# Substitutions in an antibody Fv modelled against a Nocardiopsis HEPN domain protein

The target was the SAV-6107-like HEPN domain-containing protein from Nocardiopsis.

Target sequence (residues written without a prefix): MTAHHARPERPGRHAQLADMEDQLAGTLRTLVRAFAAHGIHLGAPEARSDVDVFRWQALVWRAADKVAEAHTADGRWWVTVVLQAAAREWVSAATQYTAYSRSGAPWCVRDFAAHAGQVGVMLGRWEARVGPTPEYVV

Starting Fv (heavy chain H: and light chain L:, each numbered sequentially): VH: EVQLVQSGAEVKKPGESLRISCKGSGYTFTDYWITWVRQMPGKGLEWMGRIYPDDSDTNYSPSFQGHVTISADKSISTAYLQWSSLKASDTAMYYCARNLNMGILALGYWGQGTLVTVSS VL: DIQMTQSPSSLSASVGDRVTITCRASQSVFTFLNWYQQKPGKAPKLLIYAASNLESGVPSRFSGSGSGTDFTLTISSLQPEDFATYYCQQSQFSKPSTFGQGTKVEIK

Folding the sequences together gives this model.
């Protein structure tokens, strides 16, 4: 082989878990702001990779139920269906994080990556349905 | 319509200070990251850093940490890139950009660029 | 710290060719990988985000794939307007972002 490329590093389990925690915390911040737009206030998540994944998994799961129920009666369920989907993807990513912490199995990292990426995609679809935040002008 | 409008071209001498600006409109300025990107003449794109205007959470590239200051004034929906002492090697095009949406850090919206020329 | 290496640095191809550009990260970036197109004198334009998601208004001949460290941008049938330089970028929360060095695509 004559390839002149750097081989990817394989981080240890601890370093990989830290990276996964960073992504969960970052996507959680944006998800919490989206829930607040529907009157569901979950508080501010931890700013760093020290987020309590177990506690937030439960809070986010319940928030997804609340947002779906809020619009069933008024026929506007479609406004929140993609936000609910984003929340479920976050919970799925958190589940893969926990599975990886227990097993070290590399497919947990792959599955985490798929779910974590989908949180942002679904939030983008939610944002398109509710429109951009109004412009603040003088 | 989301717009990022940057301040005009600058011609400066080494050692001078400079602050260039990026004004966001058509969206809630505090809900999105603003990123600064450098492109030296004939070269590729370099990520310099980003700021979340709501709380001024700022991330710098190690290559630019300590060499530039990124800041924002959310009252006028404006982000800034600032040098305390310019060098000739700071001659470049500087772009600001906003992430695509709240959940995606990809740079979906770009300013028109500010050309900074530093020469004696 | 995360280095993004694109291959090739430049290429020439004919209209209608399938073009493949690769991007390798020095460590896993999960699916947080974006692709941009830049034409001379213009700001970059987002093509693909989160590895494989096509941005609105981007022609379907563009596609992205990959996860972890190895990513690919494909143009299924190169058009004259695709003459440009292409950049990959990793963009993760809590970490500095990085661009690849760019791939210049020239049309014969």
């Amino acid at each position: 082989m004559t390839a002149h490329h750097a081989r990817p590093e394989r981080p240890g389990r601890h370093a990989q878990l830290a990276d996964m925690e960073d992504q969960l915390a970052g996507t959680l911040r944006t998800l919490v702001r989206a829930f607040a737009a529907h009157g569901i206030h979950l508080g501010a998540p931890e700013a760093r990779s020290d987020v309590d994944v177990f506690r937030w998994q439960a809070l986010v799961w319940r928030a997804a139920d609340k947002v779906a129920e809020a619009h069933t009666a008024d026929g506007r369920w479609w406004v929140t269906v993609v936000l609910q989907a984003a929340a479920r993807e976050w919970v799925s990513a958190a589940t893969q994080y926990t599975a990886y912490s227990r097993s070290g199995a590399p497919w947990c990292v792959r599955d985490f990556a798929a779910h974590a990426g989908q949180v942002g995609v679904m939030l983008g679809r939610w944002e398109a349905r509710v429109g951009p935040t109004p412009e603040y002008v003088v | 319509e989301v717009q990022l409008v940057q301040s005009g071209a600058e011609v400066k001498k080494p050692g001078e200070s400079l602050r260039i600006s990026c004004k966001g409109s058509g969206y809630t300025f505090t809900d999105y990251w603003i990123t600064w990107v450098r492109q030296m003449p004939g070269k590729g794109l370099e990520w310099m850093g980003r700021i979340y205007p709501d709380d001024s959470d700022t991330n710098y590239s190690p290559s630019f940490q300590g060499h530039v200051t990124i800041s924002a004034d959310k009252s006028i929906s404006t982000a800034y890139l600032q040098w305390s002492s310019l060098k000739a090697s700071d001659t470049a095009m500087y772009y600001c950009a906003r992430n695509l949406n709240m959940g995606i850090l990809a740079l979906g919206y770009w300013g028109q660029g500010t050309l900074v020329t530093v020469s004696s | 710290d995360i280095q993004m290496t694109q291959s090739p640095s430049s290429l020439s191809a004919s209209v209608g060719d399938r073009v493949t550009i690769t991007c390798r990260a020095s460590q896993s970036v999960f699916t947080f990988l974006n692709w941009y197109q830049q034409k001379p004198g213009k700001a970059p334009k987002l093509l693909i985000y989160a590895a494989s998601n096509l941005e609105s208004g981007v022609p379907s001949r563009f596609s992205g794939s990959g996860s972890g460290t190895d990513f690919t941008l494909t143009i299924s049938s190169l058009q004259p307007e695709d003459f440009a330089t292409y950049y990959c970028q990793q963009s993760q929360f809590s970490k500095p972002s990085t661009f690849g060095q760019g791939t210049k695509v020239e049309i014969k």

All structures and changes in binding described here came from computation, and none was measured.

## CDR-H2 and R29

The first trial introduced H:D57L, replacing a CDR-H2 aspartate that formed a salt bridge with R29 of the target. With this substitution in place, predicted binding rose above that of the starting design. The leucine made no lasting contact with the target, so the contacts did not explain the gain, although the ion pair at this position was evidently dispensable. The variant became the parent, the best design so far and the basis for the next trial.

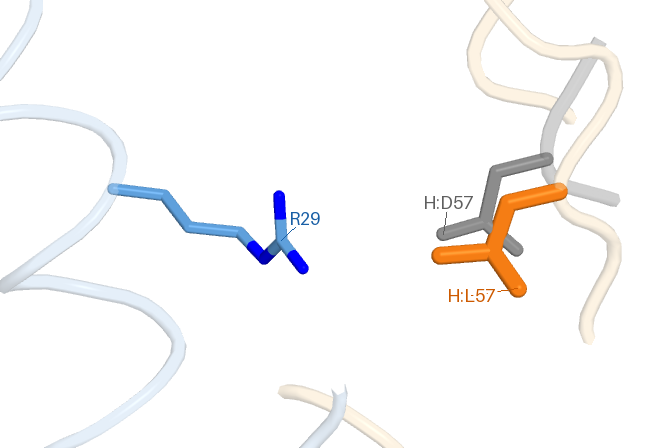
Close-up of H:D57L near R29, with the old side chain in gray, the new one in orange and target residues in blue. Only one of the repeated predictions is pictured each time, with dashes for its possible hydrogen bonds; the discussion ignores those that don't recur across predictions.

## CDR-L1 and the heavy-chain loops

The second trial combined H:I104N with L:F30Y. In CDR-H3, H:I104 rested against G120, while L:F30 in CDR-L1 lay across Q16, D19, M20, Q23, V109, F112 and A113. Relative to the parent, the predicted outcome was a large loss. The variant could not be placed reliably on the target, leaving no new contacts to interpret. Both substitutions added polarity to a hydrophobic side chain, and this trial alone could not separate their effects.

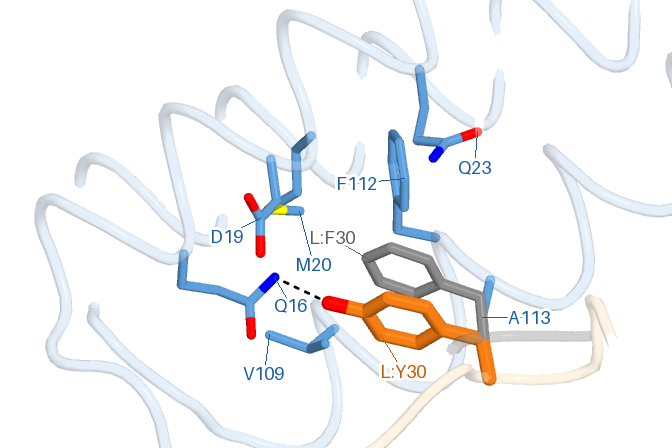
Close-up of L:F30Y with Q16, D19, M20, Q23, V109, F112 and A113.

The third trial paired L:F30Y, at the same broad patch, with H:T28S, which removed a methyl group from a CDR-H1 residue that had no regular contact with the target. The pair was predicted to reduce affinity sharply, and the binding mode was again uncertain. Because the heavy-chain change was small and outside the contact surface, the tyrosine shared with the previous trial was the more likely cause.

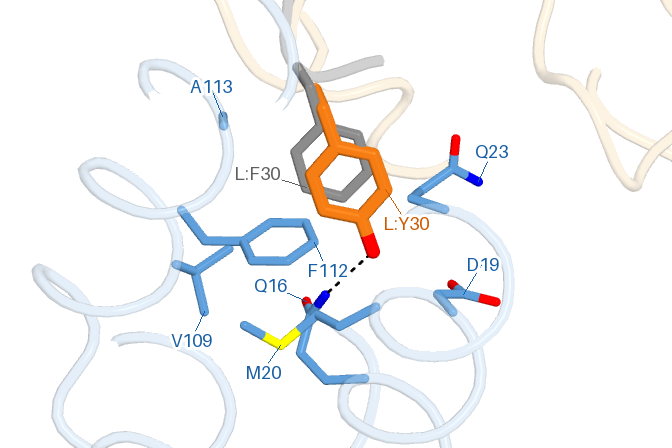
Close-up of L:F30Y beside M20, V109, F112, A113 and neighbouring target residues.

The fourth trial made H:Y32H and H:I104V together. H:Y32 in CDR-H1 both lay against E127 and hydrogen bonded to it, and H:I104 covered G120. The modelled interface was far worse than that of the parent, and no dependable arrangement of the complex emerged. Histidine may have been too short to reproduce the hydrogen bond of the tyrosine hydroxyl, or valine may have covered G120 less well. Neither substitution was tested alone, and neither was kept.

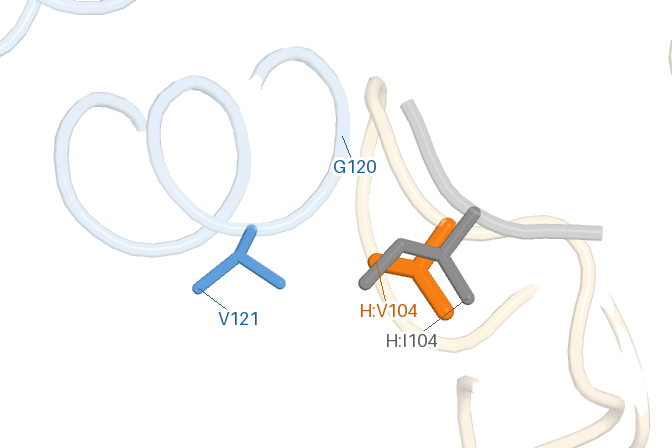
Close-up of H:I104V with G120 and V121.

The fifth trial applied L:F30Y by itself, adding only a hydroxyl to the ring that spanned M20, V109, F112, A113 and their polar neighbours. Predicted binding fell steeply, and the Fv had no well-defined position on the target. This substitution was therefore sufficient to account for the losses in the second and third trials, which said little about H:I104N or H:T28S. The centre of the patch was nonpolar, and a hydroxyl there probably either crowded the target or gave up water without finding a hydrogen-bonding partner. The parent retained its phenylalanine.

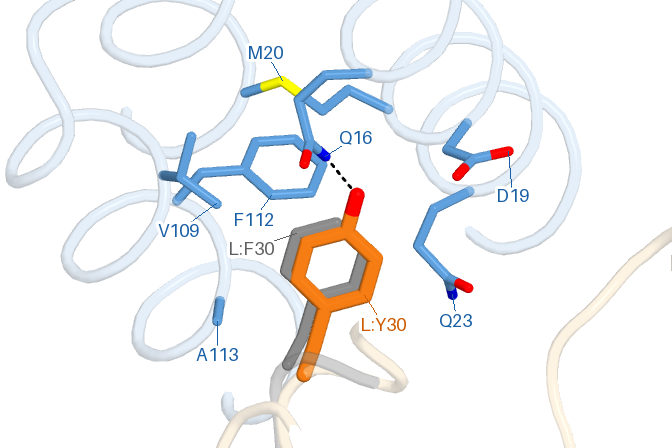
Close-up of L:F30Y and the target patch that includes M20, Q23, V109 and F112.

## The light chain around Q23 and A113

The sixth trial combined L:T31Y with L:F93R. L:T31 sat against A113 and hydrogen bonded to its backbone. L:F93, in CDR-L3, lay over Q23, G26 and T27 and formed a hydrogen bond to Q23 through its own backbone. The predicted result was a heavy loss against the parent, with no trustworthy model of the complex. A tyrosine could hardly have placed its hydroxyl where the short threonine did, and arginine exchanged a flat ring for a flexible, charged chain. Either change could have been responsible.

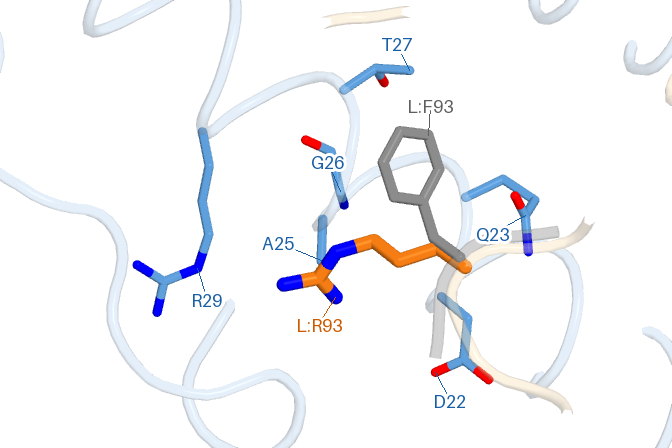
Close-up of L:F93R, laid onto the parent's pose, with D22, Q23, A25, G26, T27 and R29.

The seventh trial introduced L:Q92A at a CDR-L3 glutamine that leaned against Q23. This truncation was predicted to weaken affinity greatly, and the orientation of the Fv became uncertain. Alanine presumably left a gap beside Q23, a residue also contacted by L:F30, L:F32 and L:F93, so the glutamine may have supported this whole cluster.

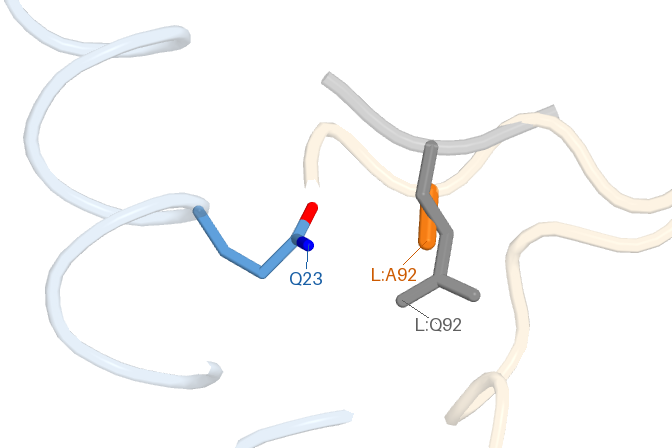
Close-up of L:Q92A with Q23.

The eighth trial, L:Q92Y, replaced the same glutamine beside Q23 with a larger, aromatic residue. The computed interface was much poorer than that of the parent, and no convincing bound structure was obtained. Since both a smaller and a bulkier side chain had fared badly, the site appeared to depend on the size and flexibility of glutamine, or possibly on its amide. L:Q92 was retained.

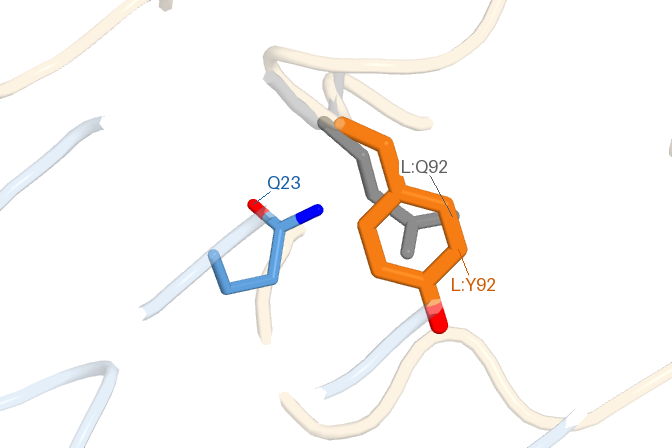
Close-up of L:Q92Y, laid onto the parent's pose, with Q23.

The ninth trial combined H:I104N, at the isoleucine resting on G120, with L:F93Y, at the ring lying over Q23, G26 and T27. With both in place, predicted binding rose substantially. H:N104 formed a hydrogen bond to the backbone of G120, while L:Y93 kept the packing of the phenylalanine and its backbone hydrogen bond to Q23. Glycine leaves the main chain of a helix unusually accessible, which plausibly suited a short amide. The new hydrogen bond offered the most visible explanation, but neither substitution was isolated, so the gain belonged to the pair. Both were carried forward with H:D57L as the new parent.

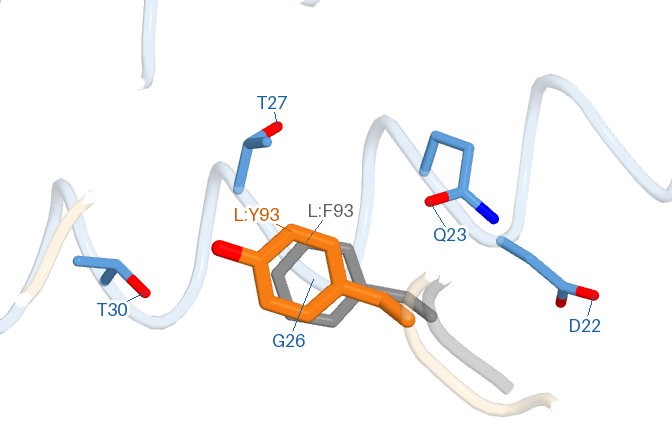
Close-up of L:F93Y with D22, Q23, G26, T27 and T30.

## CDR-H3 and the surrounding loops

The tenth trial introduced H:G103L at a CDR-H3 glycine that only grazed T30, G120 and L123. Compared with the new parent, the predicted outcome was a large loss, and the complex could not be modelled with confidence. The light contact probably did not indicate spare room. Leucine may have collided with the target helices, or the loop may have needed a backbone conformation that glycine adopts more readily.

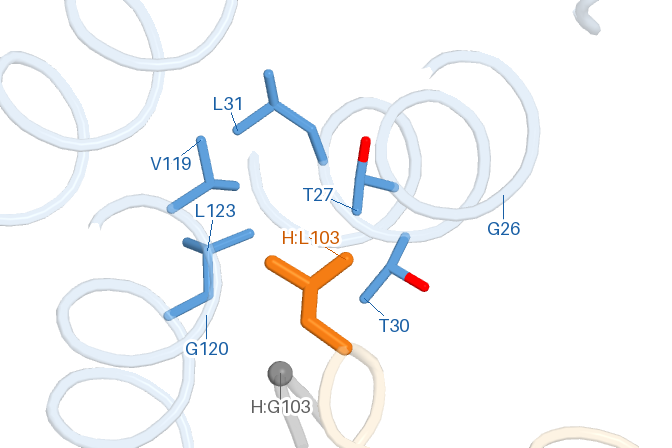
Close-up of H:G103L with surrounding target residues, including T27, T30, G120 and L123.

The eleventh trial made L:S94V, where the serine in CDR-L3 lay against D22. The substitution was predicted to leave affinity about the same. Valine maintained the contact with D22, suggesting that the serine hydroxyl contributed little and that extra nonpolar surface earned nothing beside an acidic residue. The parent was unchanged.

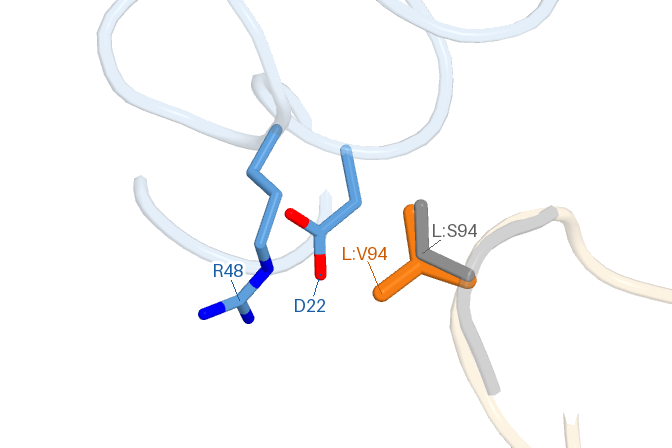
Close-up of L:S94V with D22 and R48.

The twelfth trial combined H:D55Q with L:K95R. In the parent, H:D55 in CDR-H2 formed a salt bridge with R29, the former partner of H:D57, and L:K95 in CDR-L3 lay against D19 and formed a salt bridge with it. The modelled interface was far worse, and the placement of the Fv was unreliable. Glutamine removed the charge that complemented R29, whereas arginine kept its charge but presented a broader group to D19. Loss of the ion pair was a plausible cause, although the two effects were not separated.

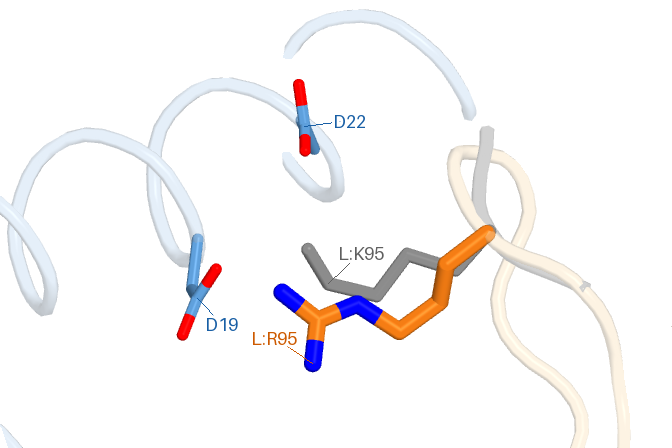
Close-up of L:K95R, laid onto the parent's pose, with D19 and D22.

The thirteenth trial introduced H:T30Q at a CDR-H1 threonine that just brushed R33. Predicted binding stayed roughly level. The glutamine made no persistent contact with the target, as might be expected of a peripheral side chain free to point into solvent. The substitution was not carried forward.

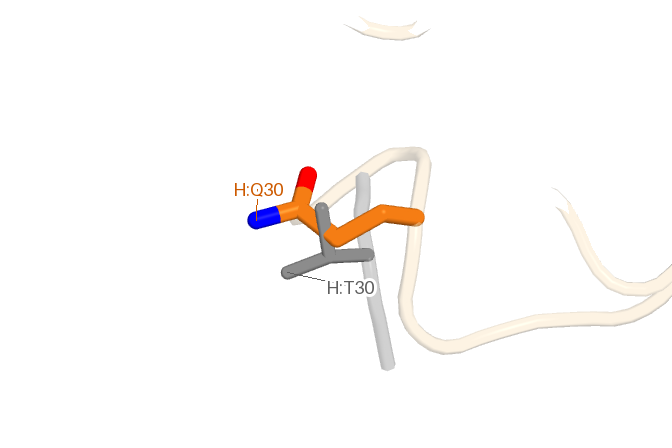
Close-up of H:T30Q, with no target residue near enough to be drawn.

The fourteenth trial, H:N104K, replaced the asparagine that hydrogen bonded to the backbone of G120. The predicted outcome was a severe loss relative to the parent, with no credible bound arrangement. Although lysine can also donate hydrogen bonds, it was probably too long to do so at the same spot, and it brought a charge against an uncharged stretch of helix.

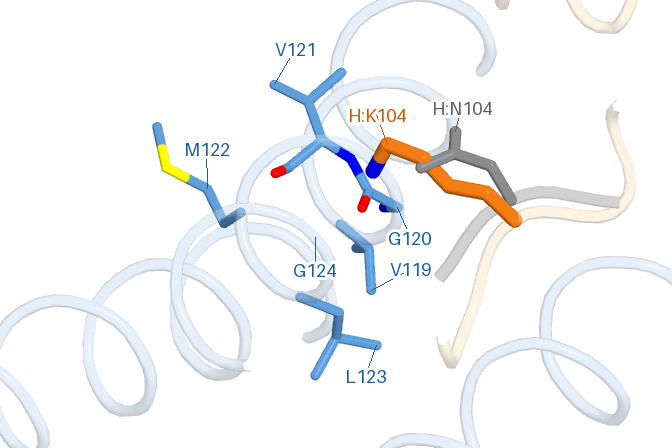
Close-up of H:N104K, laid onto the parent's pose, with target residues V119 to G124.

The fifteenth trial introduced H:N101Q at a CDR-H3 asparagine that sat against G124. It was predicted to reduce affinity markedly, and the binding mode was left unresolved. The amide was conserved, so the extra methylene was the likely cause, perhaps because the loop lay too close to this glycine to accommodate a longer side chain.

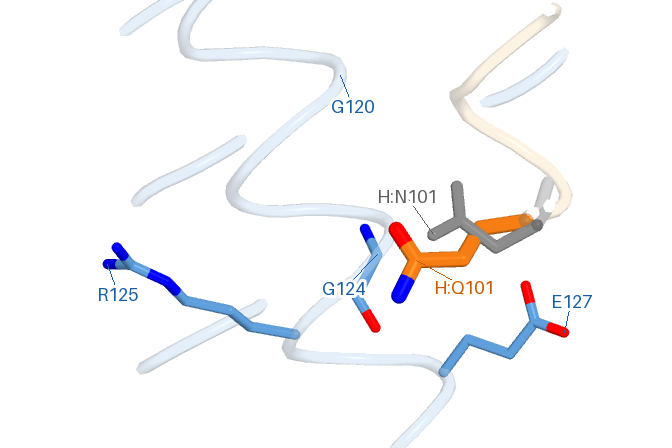
Close-up of H:N101Q, laid onto the parent's pose, with G120, G124, R125 and E127.

## The interface as a whole

The best design came from the ninth trial and carried H:D57L, H:I104N and L:F93Y. It was predicted to bind far better than the starting Fv, and its interface was modelled with confidence.

Final Fv sequence: VH: EVQLVQSGAEVKKPGESLRISCKGSGYTFTDYWITWVRQMPGKGLEWMGRIYPDDSLTNYSPSFQGHVTISADKSISTAYLQWSSLKASDTAMYYCARNLNMGNLALGYWGQGTLVTVSS VL: DIQMTQSPSSLSASVGDRVTITCRASQSVFTFLNWYQQKPGKAPKLLIYAASNLESGVPSRFSGSGSGTDFTLTISSLQPEDFATYYCQQSQYSKPSTFGQGTKVEIK

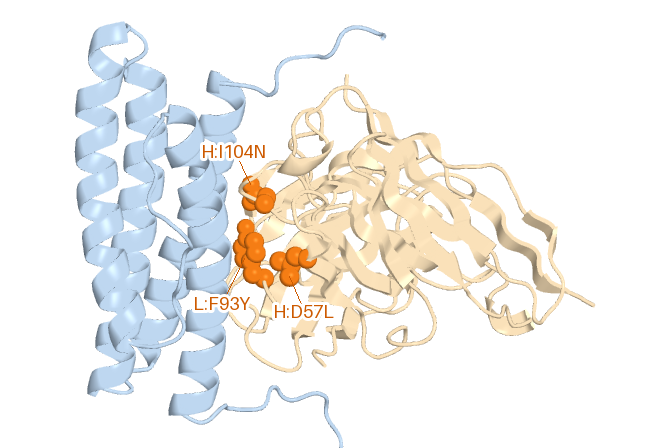
The final complex, with the target in pale blue, the Fv in pale orange and the side chains that differ from the start as orange spheres.

On the light-chain side, the predictions favored phenylalanine at L:30 against the nonpolar patch of M20, V109, F112 and A113, and glutamine at L:92 beside Q23. The best design also had an aromatic ring at L:93 over G26 and T27, with L:F32 against Q23 and A116 and L:T31 bonded to the backbone of A113. D19 was met by a salt bridge from L:K95 and a hydrogen bond from L:Q27.

On the heavy-chain side, the predictions favored compact residues along the helix bearing G120 and G124: asparagine at H:101, glycine at H:103 and, in a design that also carried L:Y93, asparagine at H:104. H:Y32 and H:M102 engaged E127. The target's arginines were matched by aspartates, H:D55 at R29 and both H:D31 and H:D54 at R33, with H:Y52 also contacting R33. Leucine was preferred to a further aspartate at H:57. Several of these contacts were never varied alone, so their individual importance remained uncertain.

H:30 and L:94 each tolerated the substitution tried, without benefit. The predictions argued against a hydroxyl on the L:30 ring, alanine or tyrosine at L:92, and longer side chains at H:101, H:103 or H:104, where the target appeared to leave little room.